The target was a pyrimidine dimer DNA glycosylase from an unclassified Caudoviricetes virus.

Target sequence: MTRINVVPASDLSQKELGGEWKELPRTFTLIKARVAKGQLPCDIKAPSEYVLGKGHVMFFFTRVKYLVDRYTELCNEMLNRGYKPNLEMFNDIIDDVESCIPLAWWGDYTPTASAIEMNVQRMIDNGTR

Starting nanobody, numbered sequentially along the chain: QVQLVESGGGSVQAGGSLRLSCAASGSDFIILKTGWYRQAPGKQRELVAAIYSDGSTEYADFVKGRFTISRDNAKNTVYLQMNSLKPEDTAVYYCKAFALLLGEKLLVNHYWGQGTQVTVSS

Predicted starting complex, target first:
Amino acid sequence: MTRINVVPASDLSQKELGGEWKELPRTFTLIKARVAKGQLPCDIKAPSEYVLGKGHVMFFFTRVKYLVDRYTELCNEMLNRGYKPNLEMFNDIIDDVESCIPLAWWGDYTPTASAIEMNVQRMIDNGTR
Amino acid sequence: QVQLVESGGGSVQAGGSLRLSCAASGSDFIILKTGWYRQAPGKQRELVAAIYSDGSTEYADFVKGRFTISRDNAKNTVYLQMNSLKPEDTAVYYCKAFALLLGEKLLVNHYWGQGTQVTVSS
Repeated sequence: MTRINVVPASDLSQKELGGEWKELPRTFTLIKARVAKGQLPCDIKAPSEYVLGKGHVMFFFTRVKYLVDRYTELCNEMLNRGYKPNLEMFNDIIDDVESCIPLAWWGDYTPTASAIEMNVQRMIDNGTR
Repeated sequence: QVQLVESGGGSVQAGGSLRLSCAASGSDFIILKTGWYRQAPGKQRELVAAIYSDGSTEYADFVKGRFTISRDNAKNTVYLQMNSLKPEDTAVYYCKAFALLLGEKLLVNHYWGQGTQVTVSS
């Protein structure tokens, strides 16, 4: 099961949305651990594009802007579906990321058509679609 | 959308006081949390104080009772009363709001002000 999707949150099933919501903060934790060790973005050996499997999460380590925007998108999709995400927890996580992760890590990402297709196929293969 | 405008910054001698204001404007919204942050040259931005929609507050350790955050809901404005100012308090002060937008869809987002300079001379 992918931890970071690139399809719109509105396209996710309930299981997919809930899974990504629960798992995405772990990526922030992994990045903070690298920062605490004194690593810089240039020290990250990650794939050059969105991949499944090994390197999947590491691809996003220098794209913190995407991750924050994604986490916010997930929160808003849950609200639109009538779910009750913990807004205090959401805000605390975002505030912590902003205070702990230097600006150099805040890259963005625009999903390509091939990344979106790969993401959809993985969800089909995992049986969440 | 929500726009935040800070005001009240300026220069003051050590021991003096300033009152910062953060006025929120925009379409139908509820502010869930407002925080004051500061950034001195060469340093990371840090939390100074925050106030939640239920009125509860939090303060950074360095504040040590010198600053008070408060809110006027009628004006959608949050204040930071800064007393006993020290040269170490010199920084650009930013307000940040976590807001719920009340449209056909409910949306949360974070908004930042442009910042206001506070300079404390010895």

All structures, and all verdicts on whether a substitution helped, hurt or preserved binding, came from computation rather than measurement.

## Mutant 1: position 98

Calculations indicated that F to Y at position 98 disfavored complex formation. In the starting design, which served as the first reference, this CDR3 phenylalanine lay against target L87, F90 and N91. The mutant could not be placed reliably on the target, so it can only be inferred that the added hydroxyl was too bulky or polar for this largely nonpolar patch.

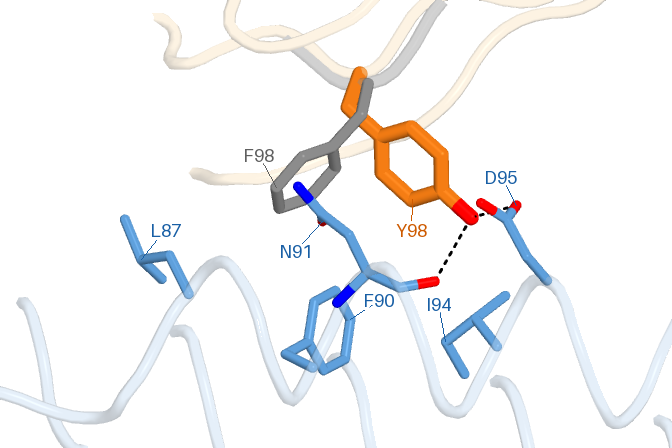
F to Y at position 98 near target L87, F90, N91, I94 and D95, with the old side chain gray, the new one orange and target residues blue. Here and below, any dashes link polar atoms that lie close in one sampled model; only those that persist from model to model count as bonds in the text.

## Mutant 2: position 106

Predicted affinity after L to F at position 106 stood below that of the reference. L106, in CDR3, had hydrogen-bonded through its backbone to target N80. Phenylalanine has the same backbone groups, so its larger ring may have disturbed the loop, but the modelled complex was too uncertain to tell.

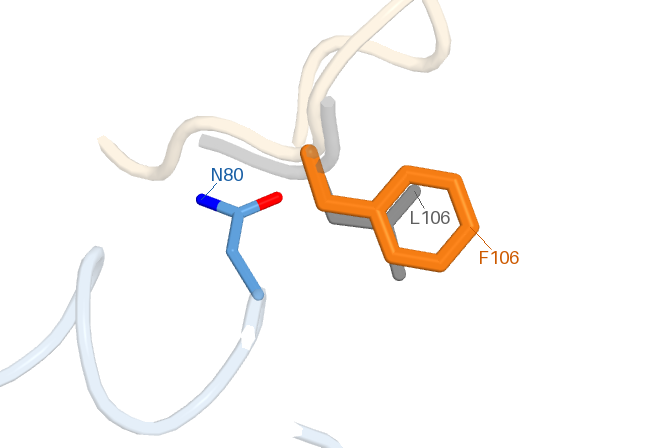
L to F at position 106, with target N80.

## Mutant 3: position 98

With F to L at position 98, binding was expected to weaken. Again, no dependable binding geometry emerged. Leucine preserved hydrophobicity but gave up the broad, flat ring that had met target L87, F90 and N91. Together with the tyrosine result, this suggested that the site was selective for shape.

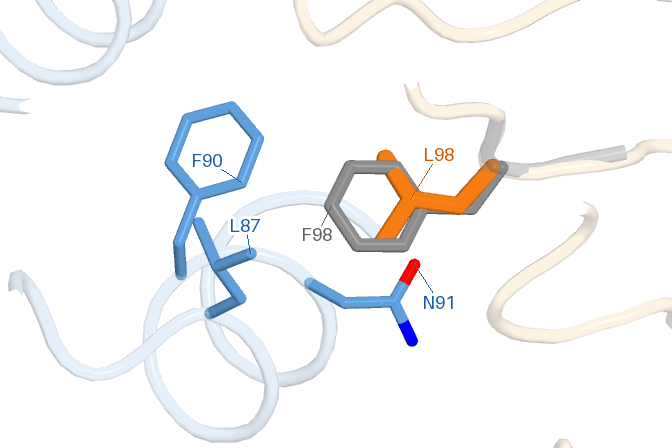
F to L at position 98, with target L87, F90 and N91.

## Mutant 4: positions 98 and 105

Bearing F to K at position 98 and K to L at position 105, the binder was predicted to bind less strongly. The substitutions replaced the ring at the hydrophobic patch and the CDR3 lysine that had rested on target N80, and the resulting orientation was uncertain. A charge beside target L87 and F90 was plausibly costly, although the two effects could not be separated.

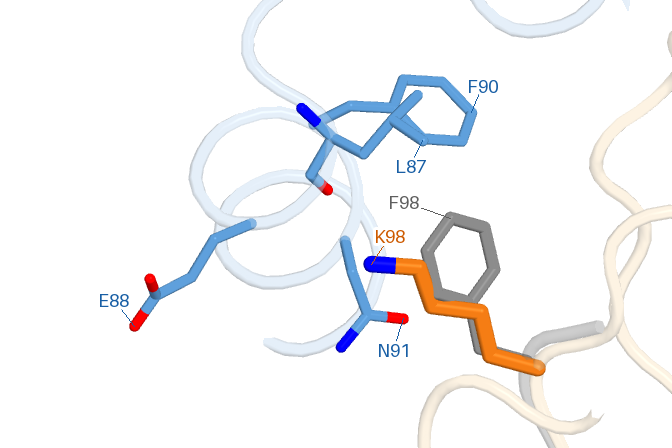
F to K at position 98, laid onto the earlier design's pose, with target L87, E88, F90 and N91.

## Mutant 5: position 52

Calculations indicated that Y to H at position 52 favored complex formation. The CDR2 tyrosine had only grazed target D92, and histidine made no persistent contact. The backbone hydrogen bond from binder L106 to target N80 also disappeared. These contacts did not explain the gain, but the mutant became the reference.

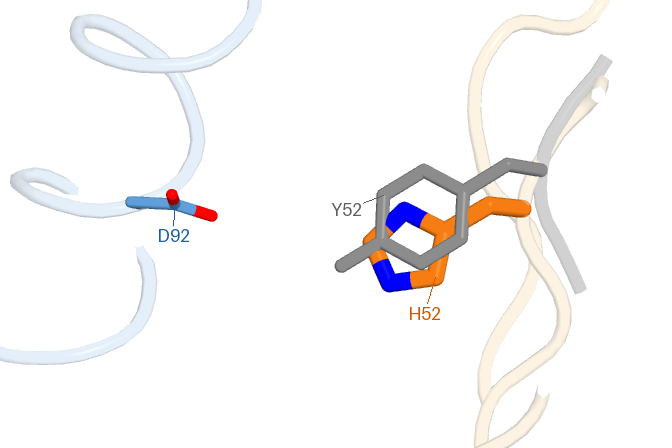
Y to H at position 52, with target D92.

## Mutant 6: position 110

Predicted affinity after H to R at position 110 stood far above that of the reference. The CDR3 histidine had touched target F90 and I94 and hydrogen-bonded to N91. Arginine retained the I94 contact and formed a salt bridge with E98, while binder V108 lost contact with target C75 and L79. Arginine is longer than histidine and reliably positive, and its reach to the carboxylate probably outweighed the lost packing. R110 was carried forward.

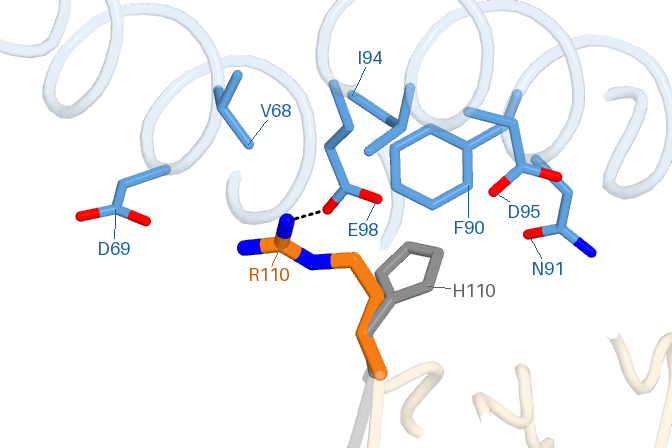
H to R at position 110, with target residues including F90, N91, I94, D95 and E98.

## Mutant 7: position 28

With D to I at position 28, binding was expected to remain about the same. Neither side chain engaged the target consistently from this CDR1 position, so the new hydrophobic surface apparently had nothing to cover. D28 was retained.

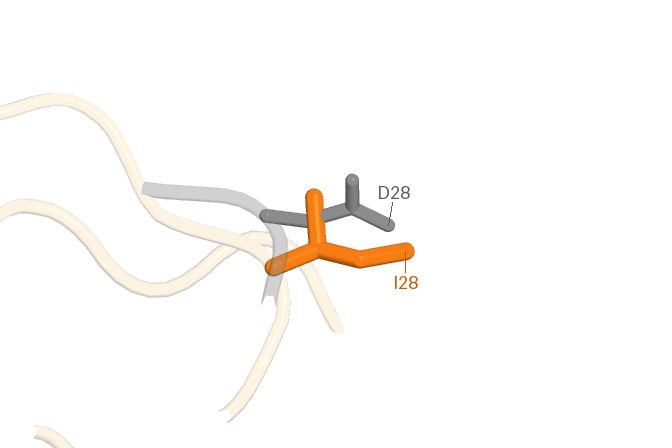
D to I at position 28, with no target residue close enough to draw.

## Mutant 8: position 107

Bearing L to I at position 107, the binder was predicted to bind with essentially unchanged strength. The CDR3 leucine had packed against target N76, which isoleucine merely brushed, while binder V108 regained contact with target L79. The site appeared to tolerate a differently branched aliphatic side chain, and the reference kept L107.

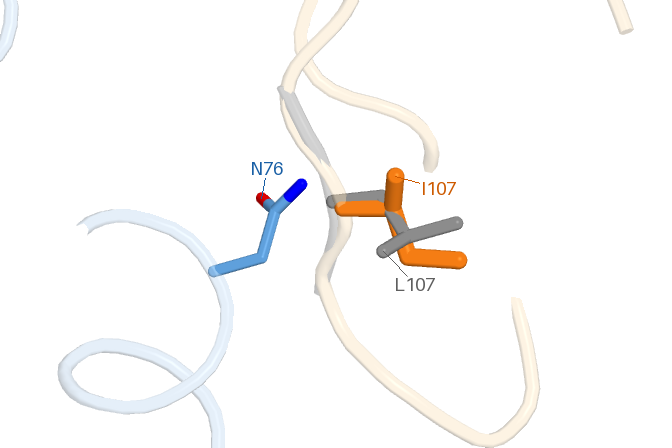
L to I at position 107, with target N76.

## Mutant 9: position 33

Calculations indicated that K to A at position 33 disfavored complex formation. The CDR1 lysine had formed salt bridges with target D92 and D95, whereas alanine only skimmed N91. Binder K96 also lost its bridge to target E98, and binder E58 came close to the like-charged target D92. K33 thus seemed both to pair with acidic residues and to offset repulsion between the proteins.

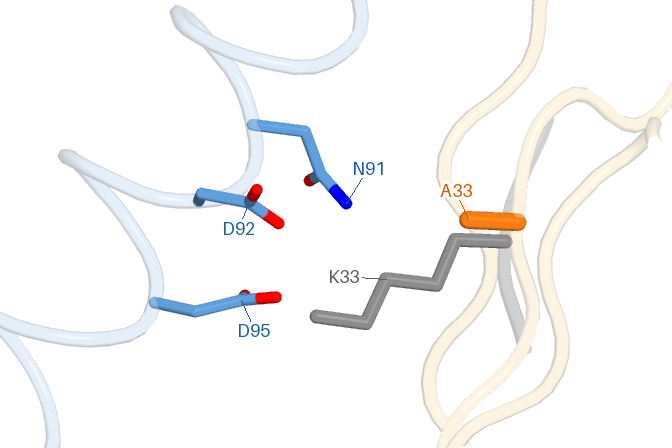
K to A at position 33, with target N91, D92 and D95.

## Mutant 10: positions 52 and 54

Predicted affinity after H to R at position 52 and D to S at position 54 stood above that of the reference. H52 now made glancing contact with target E88; arginine lay against it and formed salt bridges with both E88 and D92. Position 54, also in CDR2, had no lasting contact before or after, though serine removed a negative charge from a loop facing an acidic surface. Either substitution could have contributed, and both entered the reference.

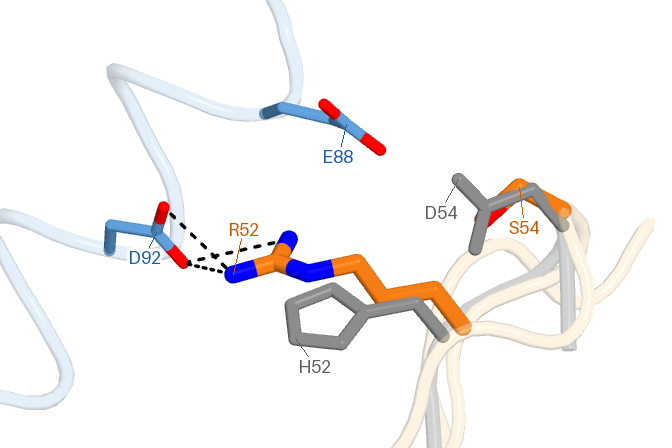
H to R at position 52 and D to S at position 54, with target E88 and D92.

## Mutant 11: position 28

When D to I at position 28 was applied to the updated reference, binding was expected to persist largely unchanged. The residue again stayed clear of the target, suggesting that removing a negative charge was not useful everywhere on the binder. The substitution was not kept.

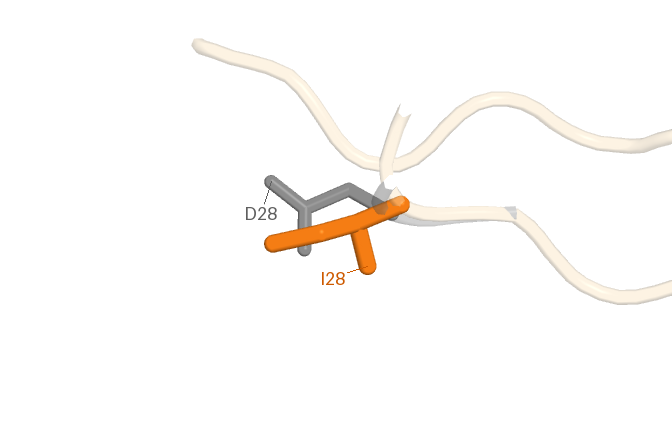
D to I at position 28, with no target residue near enough to show.

## Mutant 12: position 110

Bearing R to Y at position 110, the binder was predicted to bind far less strongly. In the reference, arginine hydrogen-bonded to target N91, lay against I94 and bridged to D95 and E98. Tyrosine preserved the N91 and I94 contacts and added F90, and binder Q44 gained a hydrogen bond to the backbone of target I101. These additions apparently could not compensate for the missing salt bridges.

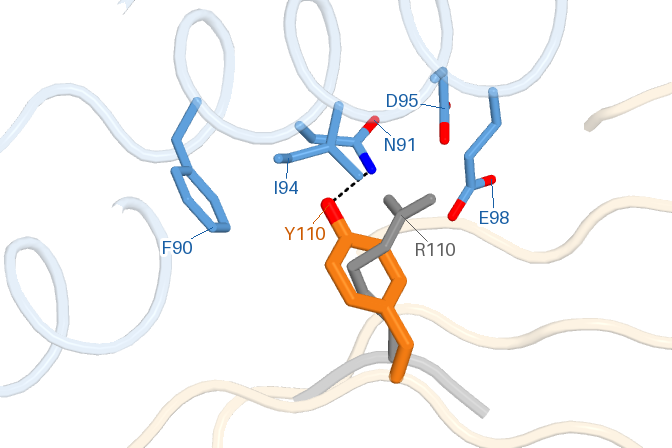
R to Y at position 110, with target F90, N91, I94, D95 and E98.

## Mutant 13: position 107

Calculations indicated that L to N at position 107 disfavored complex formation. Asparagine kept only marginal contact with target N76, but so had the tolerated isoleucine. Here, however, binder L32, F98 and V108 all lost contact with target L87. New contacts joined binder Y37, Q44 and F98 to target D95, P102 and I94, respectively. An aliphatic residue at 107 may therefore have helped to seat the loop.

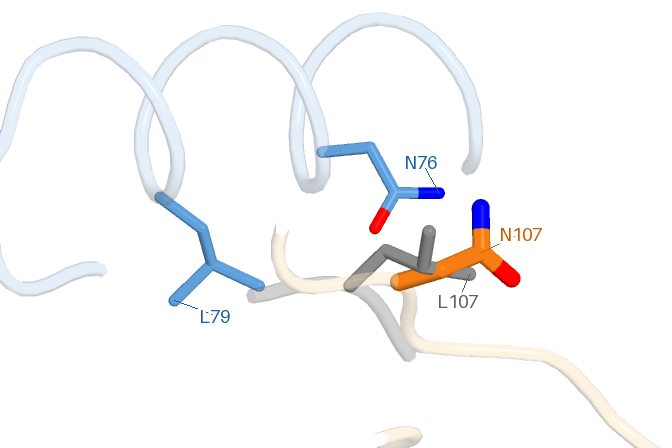
L to N at position 107, with target N76 and L79.

## Mutant 14: position 109

Predicted affinity after N to G at position 109 stood above that of the reference. Neither residue made sustained contact with the target, but the neighboring V108 exchanged target L87 for C75 and F90. Glycine permits backbone angles that other residues resist, and may have let CDR3 settle more favorably. This mutant became the reference.

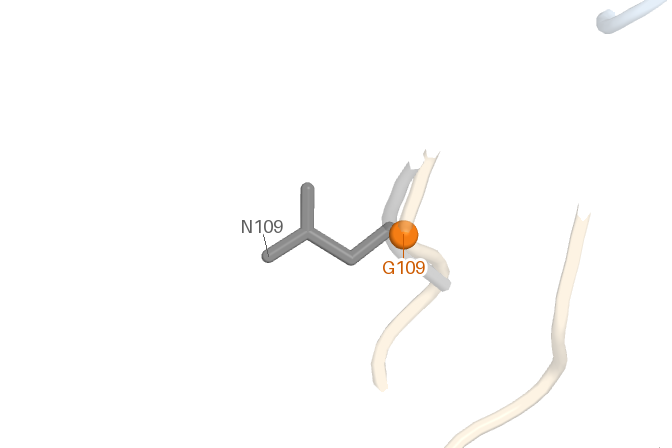
N to G at position 109, with no target residue close enough to draw.

## Mutant 15: position 110

With R to H at position 110, binding was expected to weaken greatly. Histidine kept the hydrogen bond to target N91 and the packing against I94, but lost the salt bridges to D95 and E98. Binder R52 gained packing against target E88, and V108 shifted from target F90 to L87. As with tyrosine, the result pointed to charge pairing as arginine's main contribution.

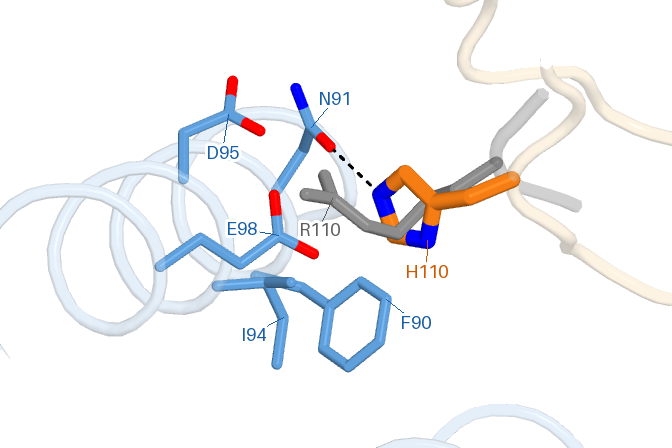
R to H at position 110, with target F90, N91, I94, D95 and E98.

## What the predictions favored

The best design was mutant 14, which differed from the start by Y to R at position 52, D to S at 54, N to G at 109 and H to R at 110. Its predicted binding was far stronger, and its interface was modelled with confidence.

Final sequence: QVQLVESGGGSVQAGGSLRLSCAASGSDFIILKTGWYRQAPGKQRELVAAIRSSGSTEYADFVKGRFTISRDNAKNTVYLQMNSLKPEDTAVYYCKAFALLLGEKLLVGRYWGQGTQVTVSS

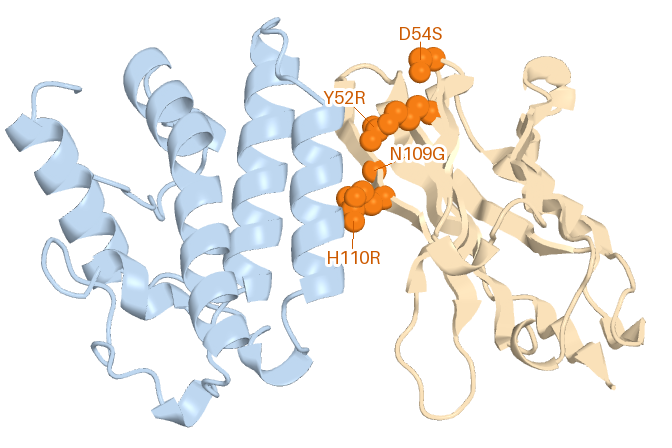
The final complex, with the target pale blue, the binder pale orange and side chains that differ from the start as orange spheres.

Against this helical surface, the predictions favored positive side chains that reached the target's acidic residues. Binder R110 and K96 paired with D95 and E98, K33 with D92 and D95, and R52 with D92. Of these, R110 had the strongest support, while the benefit of R52 was never separated from that of S54.

The adjoining patch called for close packing: phenylalanine at binder position 98 against target L87, F90 and N91, supported by binder L32 on L87 and V108 on C75 and F90. Binder K105, L106 and L107 lay along target N80, L79 and N76, respectively, and the V108 backbone hydrogen-bonded to N76. Leucine or isoleucine suited position 107, and glycine suited 109, probably indirectly.

The predictions argued against giving up the positive charge at 33 or 110, replacing F98, or placing phenylalanine at 106 or asparagine at 107. Isoleucine at position 28, away from the interface, offered no predicted benefit.